# Designing a minibinder for a bacterial metallo-hydrolase

The target is an MBL fold metallo-hydrolase from Bacillales, possibly just one domain of the protein.

Target sequence: MVMFLKKKSYLGEKNGVSYLNGEVKFQSVSLNVYSYLVDGVLIDTGSQSLHRYFESFIDQADFDQVMITHSHEDHSGCAAYIEKT

Starting minibinder, 79 residues: QILYIEFGDIERVPFDGVEEAPLEIIIRLLRERARRGIDRRDALRISIARRRRRIIATVLYRDRRGRPETVRILVFEEN

A model of the two together, with the target as the first chain:
């Protein structure tokens, strides 16, 4: 039996913070990865596995600085993409 | 410019299914940095650490004459 991996993203805004919630779901287990835009700063860049969603969010975002809260792939997955563009 | 923020012993707390404690700390840092007139593009290094009941950001930046300067910003103080 082949089990399906579900990928979704949710765009939101709360208290002046715009964000993308990237979700990867496998059976009953879900992982959520976030990128935030506030005051011209992008905080975390999402994951490589969801790169198309996060690249789209990053392309629309107006920022001049990026801050990464952890070196793990779930927070820095699109850093190389940002450096190229 | 990409800055990696070094976090010390700080517990991560969710915010609507999101890790919010680092985010709230960063937002407070951004607001305090702006209030002090520190140009965001002059930042060279940012580290955030807990000192007893205080969360303190140490910002290394380059002043207008190109000299490195350090500023400590109280981001949050616990009860």
């Amino acid at each position: 039996m082949v089990m399906f991996l579900k990928k979704k993203s949710y765009l939101g805004e709360k208290n002046g913070v715009s964000y993308l919630n990237g979700e990867v779901k496998f059976q009953s287990v879900s992982l959520n990865v976030y990128s935030y835009l506030v005051d011209g700063v992008l905080i975390d860049t999402g994951s490589q596995s969801l790169h198309r969603y996060f690249e789209s969010f990053i392309d629309q975002a107006d920022f001049d600085q990026v801050m990464i809260t952890h070196s793990h792939e779930d927070h820095s997955g699109c850093a190389a993409y940002i450096e190229k563009t | 410019q990409i800055l990696y923020i070094e976090f010390g012993d700080i517990e991560r707390v969710p915010f609507d299914g999101v890790e919010e404690a680092p985010l709230e700390i960063i937002i407070r840092l951004l607001r305090e940095r702006a209030r002090r007139g520190i140009d965001r593009r002059d930042a060279l290094r940012i580290s955030i650490a807990r000192r007893r009941r205080r969360i303190i950001a140490t910002v290394l930046y380059r002043d207008r004459r190109g000299r490195p300067e350090t500023v400590r910003i109280l981001v949050f103080e616990e009860n």

The site combines a strand edge, target Q65 to I68, with a hydrophobic face that includes Y36, V38, V41, I43 and M67. The starting binder pairs its first strand with that edge and lays its first helix across the face. All structures and binding outcomes here come from modelling, not measurement.

## 1. Q1->N and V18->P

What happens with a shorter amide at the binder's first position and a proline in a loop?

Prediction: The pair is expected to reduce affinity. Binder Q1 hydrogen-bonds to target Q65 and the V66 backbone, while binder V18 rests on target Y34. The mutant has no reliable pose, so the cause is unclear.

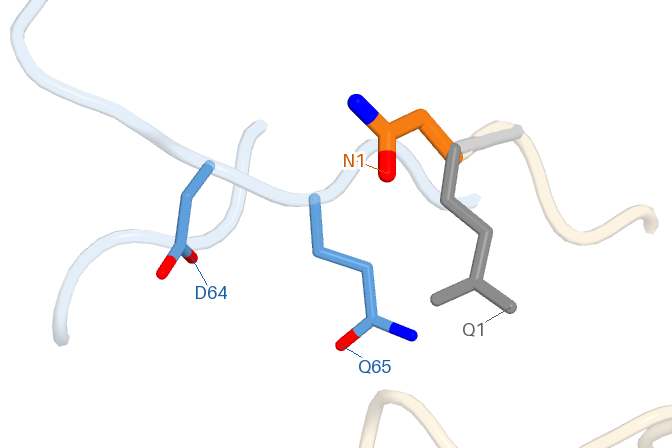
Q1->N near target D64 and Q65, with the old side chain gray, the new one orange and target residues blue. In every panel, a dashed line is a polar contact in that particular model; the text follows the consensus of the predictions, so the two can differ.

## 2. Q1->H, R31->D and R40->H

How does the binder fare with a histidine at its tip and two arginines replaced?

Prediction: Expected affinity drops sharply. In the starting design, helix residue R31 forms a salt bridge with target D39, and loop residue R40 with target D64. Losing positive charge beside these acids plausibly hurts, though no dependable pose confirms it.

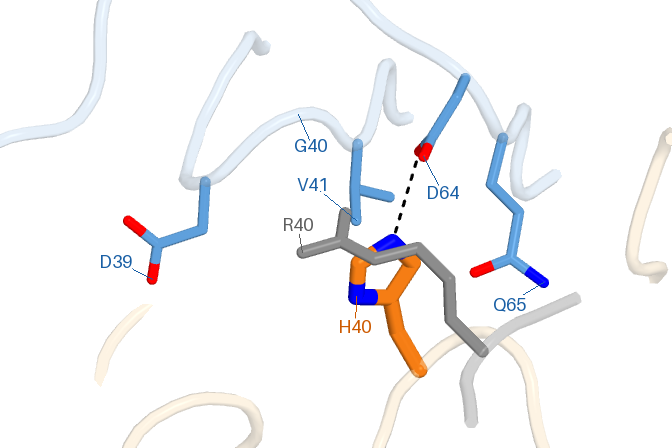
R40->H beside target D39, G40, V41, D64 and Q65.

## 3. F7->W, I26->L and L30->R

What about a larger loop aromatic and two substitutions in the helix?

Prediction: This mutant is expected to reduce affinity. Binder F7 originally touches target T69, I26 meets I43, and L30 covers V41 and M67. Arginine may suit that last, greasy patch poorly, but the new pose is uncertain.

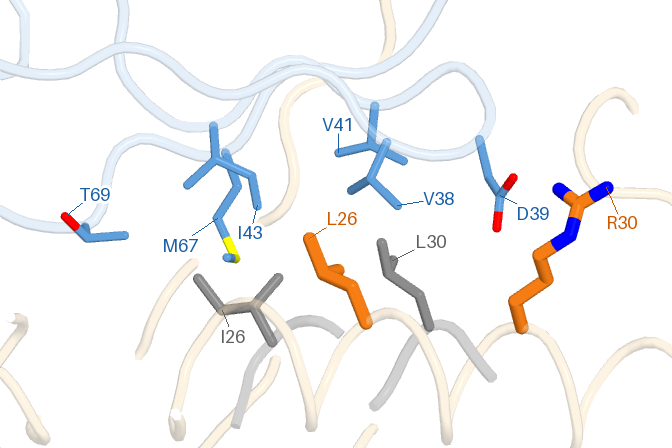
I26->L and L30->R near target V38, D39, V41, I43, M67 and T69.

## 4. Q1->M and E19->Q

Does a nonpolar tip combine well with a neutral loop residue?

Prediction: A large reduction in affinity is expected. Methionine cannot reproduce binder Q1's side-chain hydrogen bond to target Q65, and binder E19 has no lasting contact to lose. With no trustworthy pose, the size of the drop is unexplained.

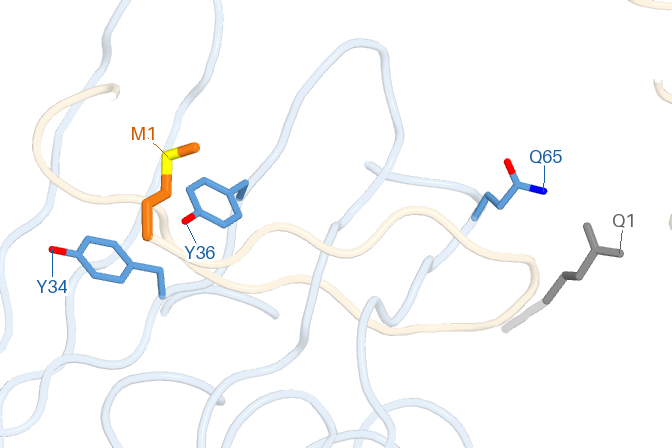
Q1->M laid onto the earlier pose, with target Y34, Y36 and Q65.

## 5. Q1->Y, G17->V and V18->D

How does an aromatic tip work with a reworked loop?

Prediction: The combination is expected to reduce affinity greatly, and its pose is unresolved. Binder G17 makes no stable contact, but valine restricts the backbone, while aspartate puts charge where binder V18 met target Y34. Either could matter, as could the bulky tip.

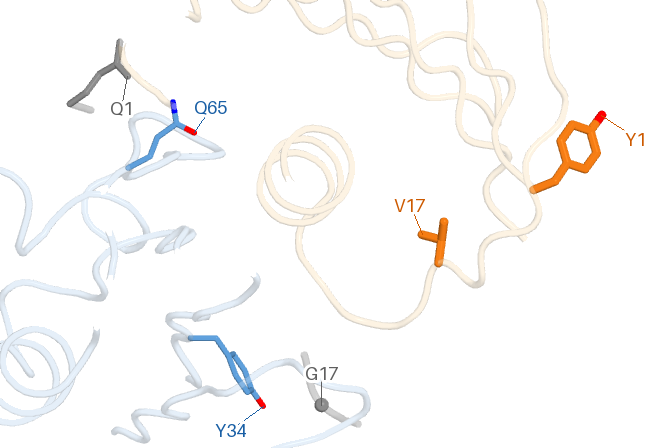
Q1->Y and G17->V laid onto the earlier pose, with target Y34 and Q65.

## 6. Q1->N and L23->V

What if the shorter amide accompanies a smaller helix residue?

Prediction: These mutations are expected to enhance affinity. Binder N1 gives up the bond to target Q65 but keeps its backbone pairing with V66. Binder V23 retains leucine's contact with target Y36 and adds I43, while binder I27 reaches target V17. The helix may sit more snugly. Both mutations carry forward.

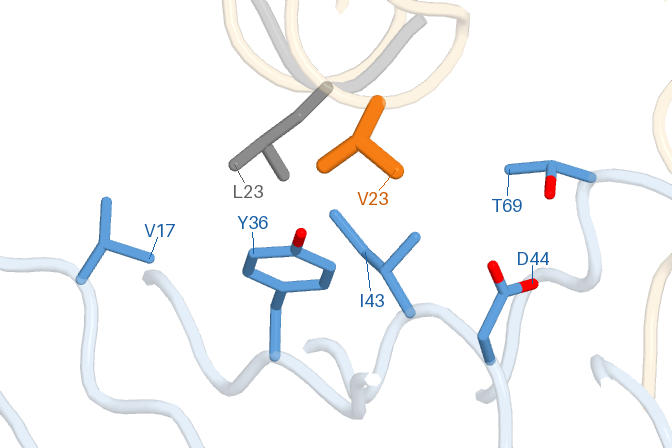
L23->V among target V17, Y36, I43, D44 and T69.

## 7. E19->F and E20->P

What follows when two loop glutamates become nonpolar?

Prediction: Enhanced affinity is expected. Neither glutamate holds a steady contact, whereas binder F19 nestles against target K14, V17, Y19 and Y36, and P20 grazes Y36. The ring probably covers nonpolar surface that glutamate left unused, though proline may help shape the loop. Binder I26 and I27 lose touch with target T69 and V17, respectively. This becomes the best design so far.

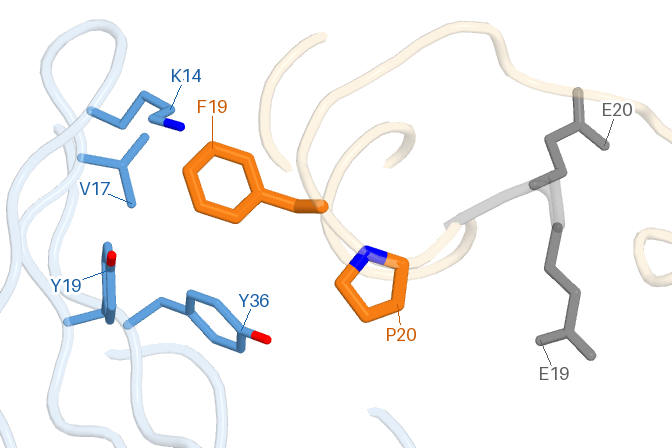
E19->F and E20->P with target K14, V17, Y19 and Y36, the old binder laid onto the new pose.

## 8. E6->D and D16->P

Do a shorter acid and another loop proline matter?

Prediction: Expected affinity is essentially unchanged. Neither position engages the target before or after, which may explain the tolerance. Binder R40 loses its bond to the target G40 backbone, and the mutations are not kept.

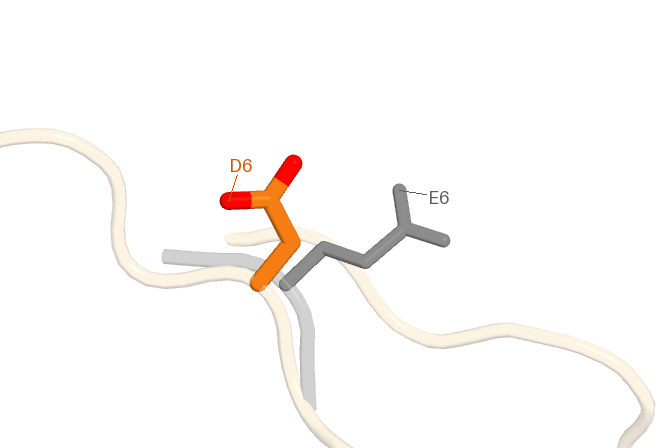
E6->D, with no target residue close enough to draw.

## 9. F7->N, F19->I and I26->L

What does replacing two loop rings and a helix isoleucine do?

Prediction: It is expected to reduce affinity substantially. Binder N7 loses target T69, I19 keeps only target V17 from the ring's patch, and L26 holds target I43 but lets go of M67. New contacts, including binder V18 with target Y19, apparently cannot offset the thinner packing.

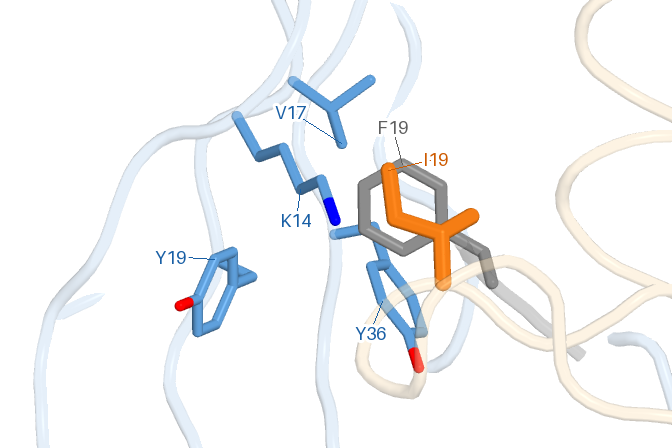
F19->I beside target K14, V17, Y19 and Y36.

## 10. L3->H, F19->Y and R31->Q

How do polar groups at strand position 3 and loop position 19 fare alongside a neutral helix residue?

Prediction: Affinity is expected to fall. Binder H3 keeps the strand pairing but trades packing on target M67 for contact and a hydrogen bond with Q65. Binder Y19 bonds to the target K14 backbone but loses target Y19. Binder Q31 drops arginine's faint contacts with target N15 and D39. The new hydrogen bonds may not repay the lost packing.

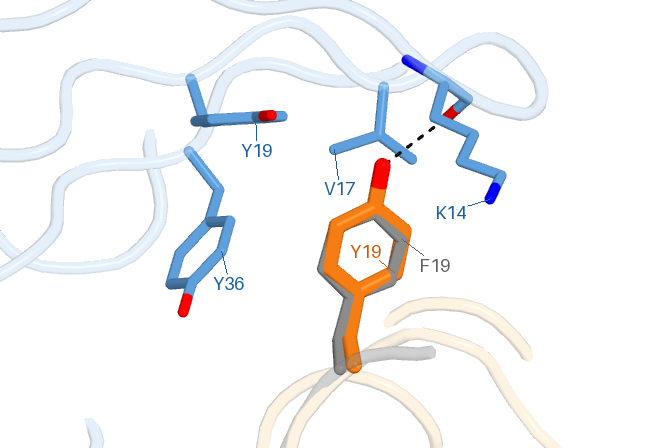
F19->Y beside target K14, V17, Y19 and Y36.

## 11. L30->R and I46->Q

What happens when a helix leucine and an isoleucine in the second strand turn polar?

Prediction: The pair is expected to reduce affinity severely. Binder L30 normally covers target V41 and M67, and I46 brushes M67. No reliable pose emerges. As in mutant 3, burying arginine here is a plausible cost, but it is never tested alone.

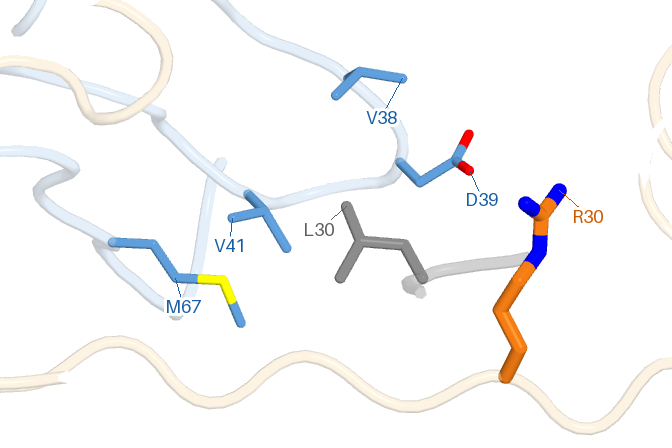
L30->R laid onto the earlier pose, with target V38, D39, V41 and M67.

## 12. I2->M, Y4->V and P22->R

What comes of reshaping the first strand and putting arginine early in the helix?

Prediction: The trio is expected to enhance affinity. Binder M2 keeps target V66, I68, A79 and I82 but leaves E83, and V4 keeps I68 but leaves S71. Where proline only rested on target T69, binder R22 also bonds to its backbone and both touches and hydrogen-bonds to H70. Arginine's reach probably helps, though its share cannot be separated. All three carry forward.

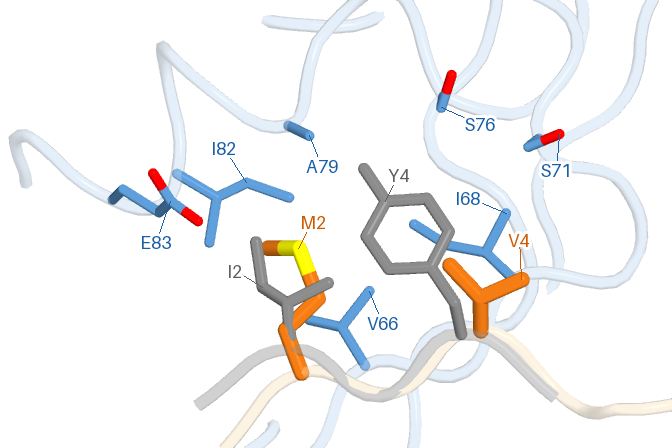
I2->M and Y4->V near target V66, I68, S71, S76, A79, I82 and E83.

## 13. V18->P, A34->R and R64->P

Do two loop prolines and an extra helix arginine shift the balance?

Prediction: Affinity is expected to stay about level. Binder P18 touches target K14 as valine did, R34 newly reaches target D39, and binder position 64 stays out of contact. Binder R33 and R40 lose bonds to target Q65, perhaps cancelling any gain. The best design so far stands.

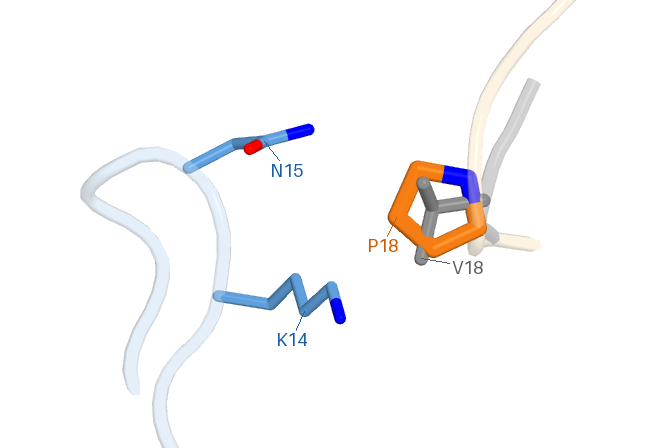
V18->P beside target K14 and N15.

## 14. V18->P and A34->R

What do these two do with binder R64 left in place?

Prediction: No appreciable change in affinity is expected. Binder P18 again meets target K14 and R34 meets target D39, while R33 loses its bond to target Q65. Position 64 therefore seems to matter little. Neither mutation is kept.

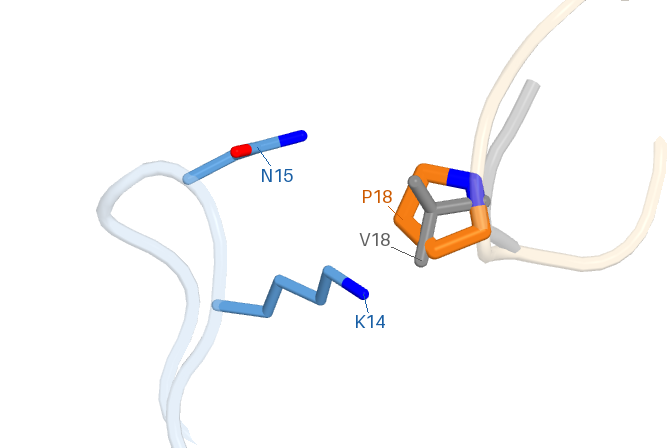
V18->P, without the change at position 64, near target K14 and N15.

## 15. M2->I, V4->D and V23->L

What if two earlier residues return and the strand gains an acid?

Prediction: This is expected to reduce affinity markedly. Binder I2 regains target E83 but loses I68, A79 and I82, and D4 hardly reaches I68. Binder L23 keeps valine's partners, while R22 loses target H70. Since I2 and L23 both worked in earlier designs, charge beside hydrophobic I68 is the likeliest cause.

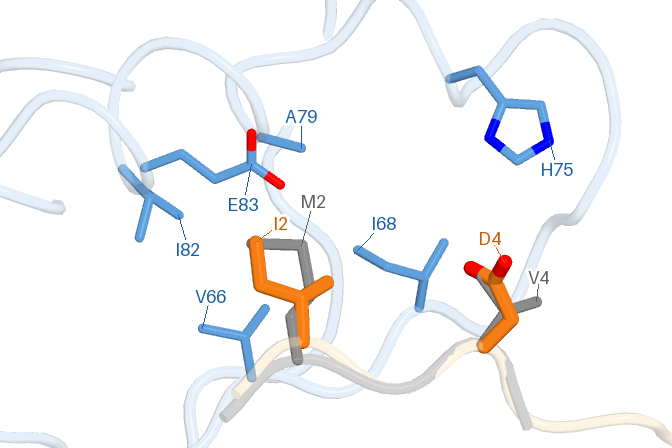
M2->I and V4->D near target V66, I68, H75, A79, I82 and E83.

## 16. F7->K and R33->K

How does lysine serve in the loop and the helix?

Prediction: Reduced affinity is expected. Binder K7 still touches target T69, but K33 loses arginine's bond to target Q65, perhaps because it is shorter. Binder R22 exchanges its hydrogen bond to target H70 for a salt bridge with D44, and I26 loses target M67. The loss may be spread across these shifts.

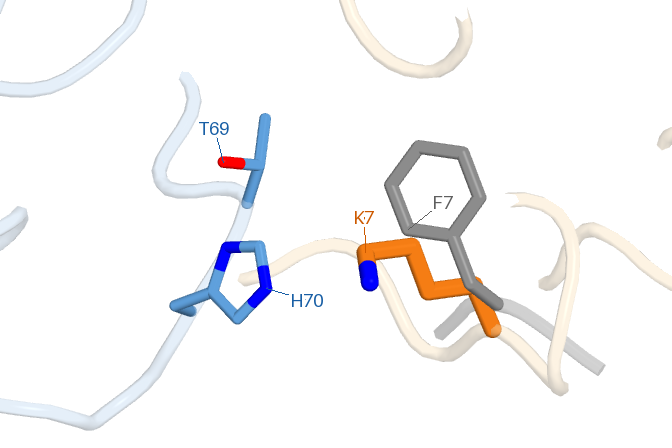
F7->K beside target T69 and H70.

## What this target wants

The best design is mutant 12, carrying Q1->N, I2->M, Y4->V, E19->F, E20->P, P22->R and L23->V. Its modelled interface is confident, and its predicted affinity is far above the starting design's.

Final sequence: NMLVIEFGDIERVPFDGVFPARVEIIIRLLRERARRGIDRRDALRISIARRRRRIIATVLYRDRRGRPETVRILVFEEN

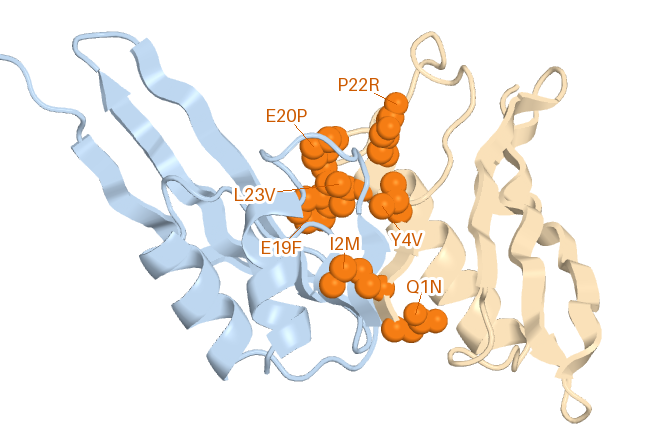
The final complex, with the target pale blue, the binder pale orange and side chains that differ from the start as orange spheres.

The predictions favor a first strand whose backbone pairs with target V66 and I68, with nonpolar side chains at binder positions 2 to 5. They favor phenylalanine at binder 19, against target K14, V17, Y19 and Y36, and another at 7, beside target T69. Aliphatic residues at binder 23, 26, 27 and 30 cover the hydrophobic face.

Around that core, the favored design uses arginines: binder R22 for target T69 and H70, R31 for D39, R33 for Q65 and R40 for D64.

The predictions argue against charge at binder 4 or 30, replacing either phenylalanine, and removing the arginines at 31, 33 or 40. Because every mutant combines changes, these single-position preferences remain inferences.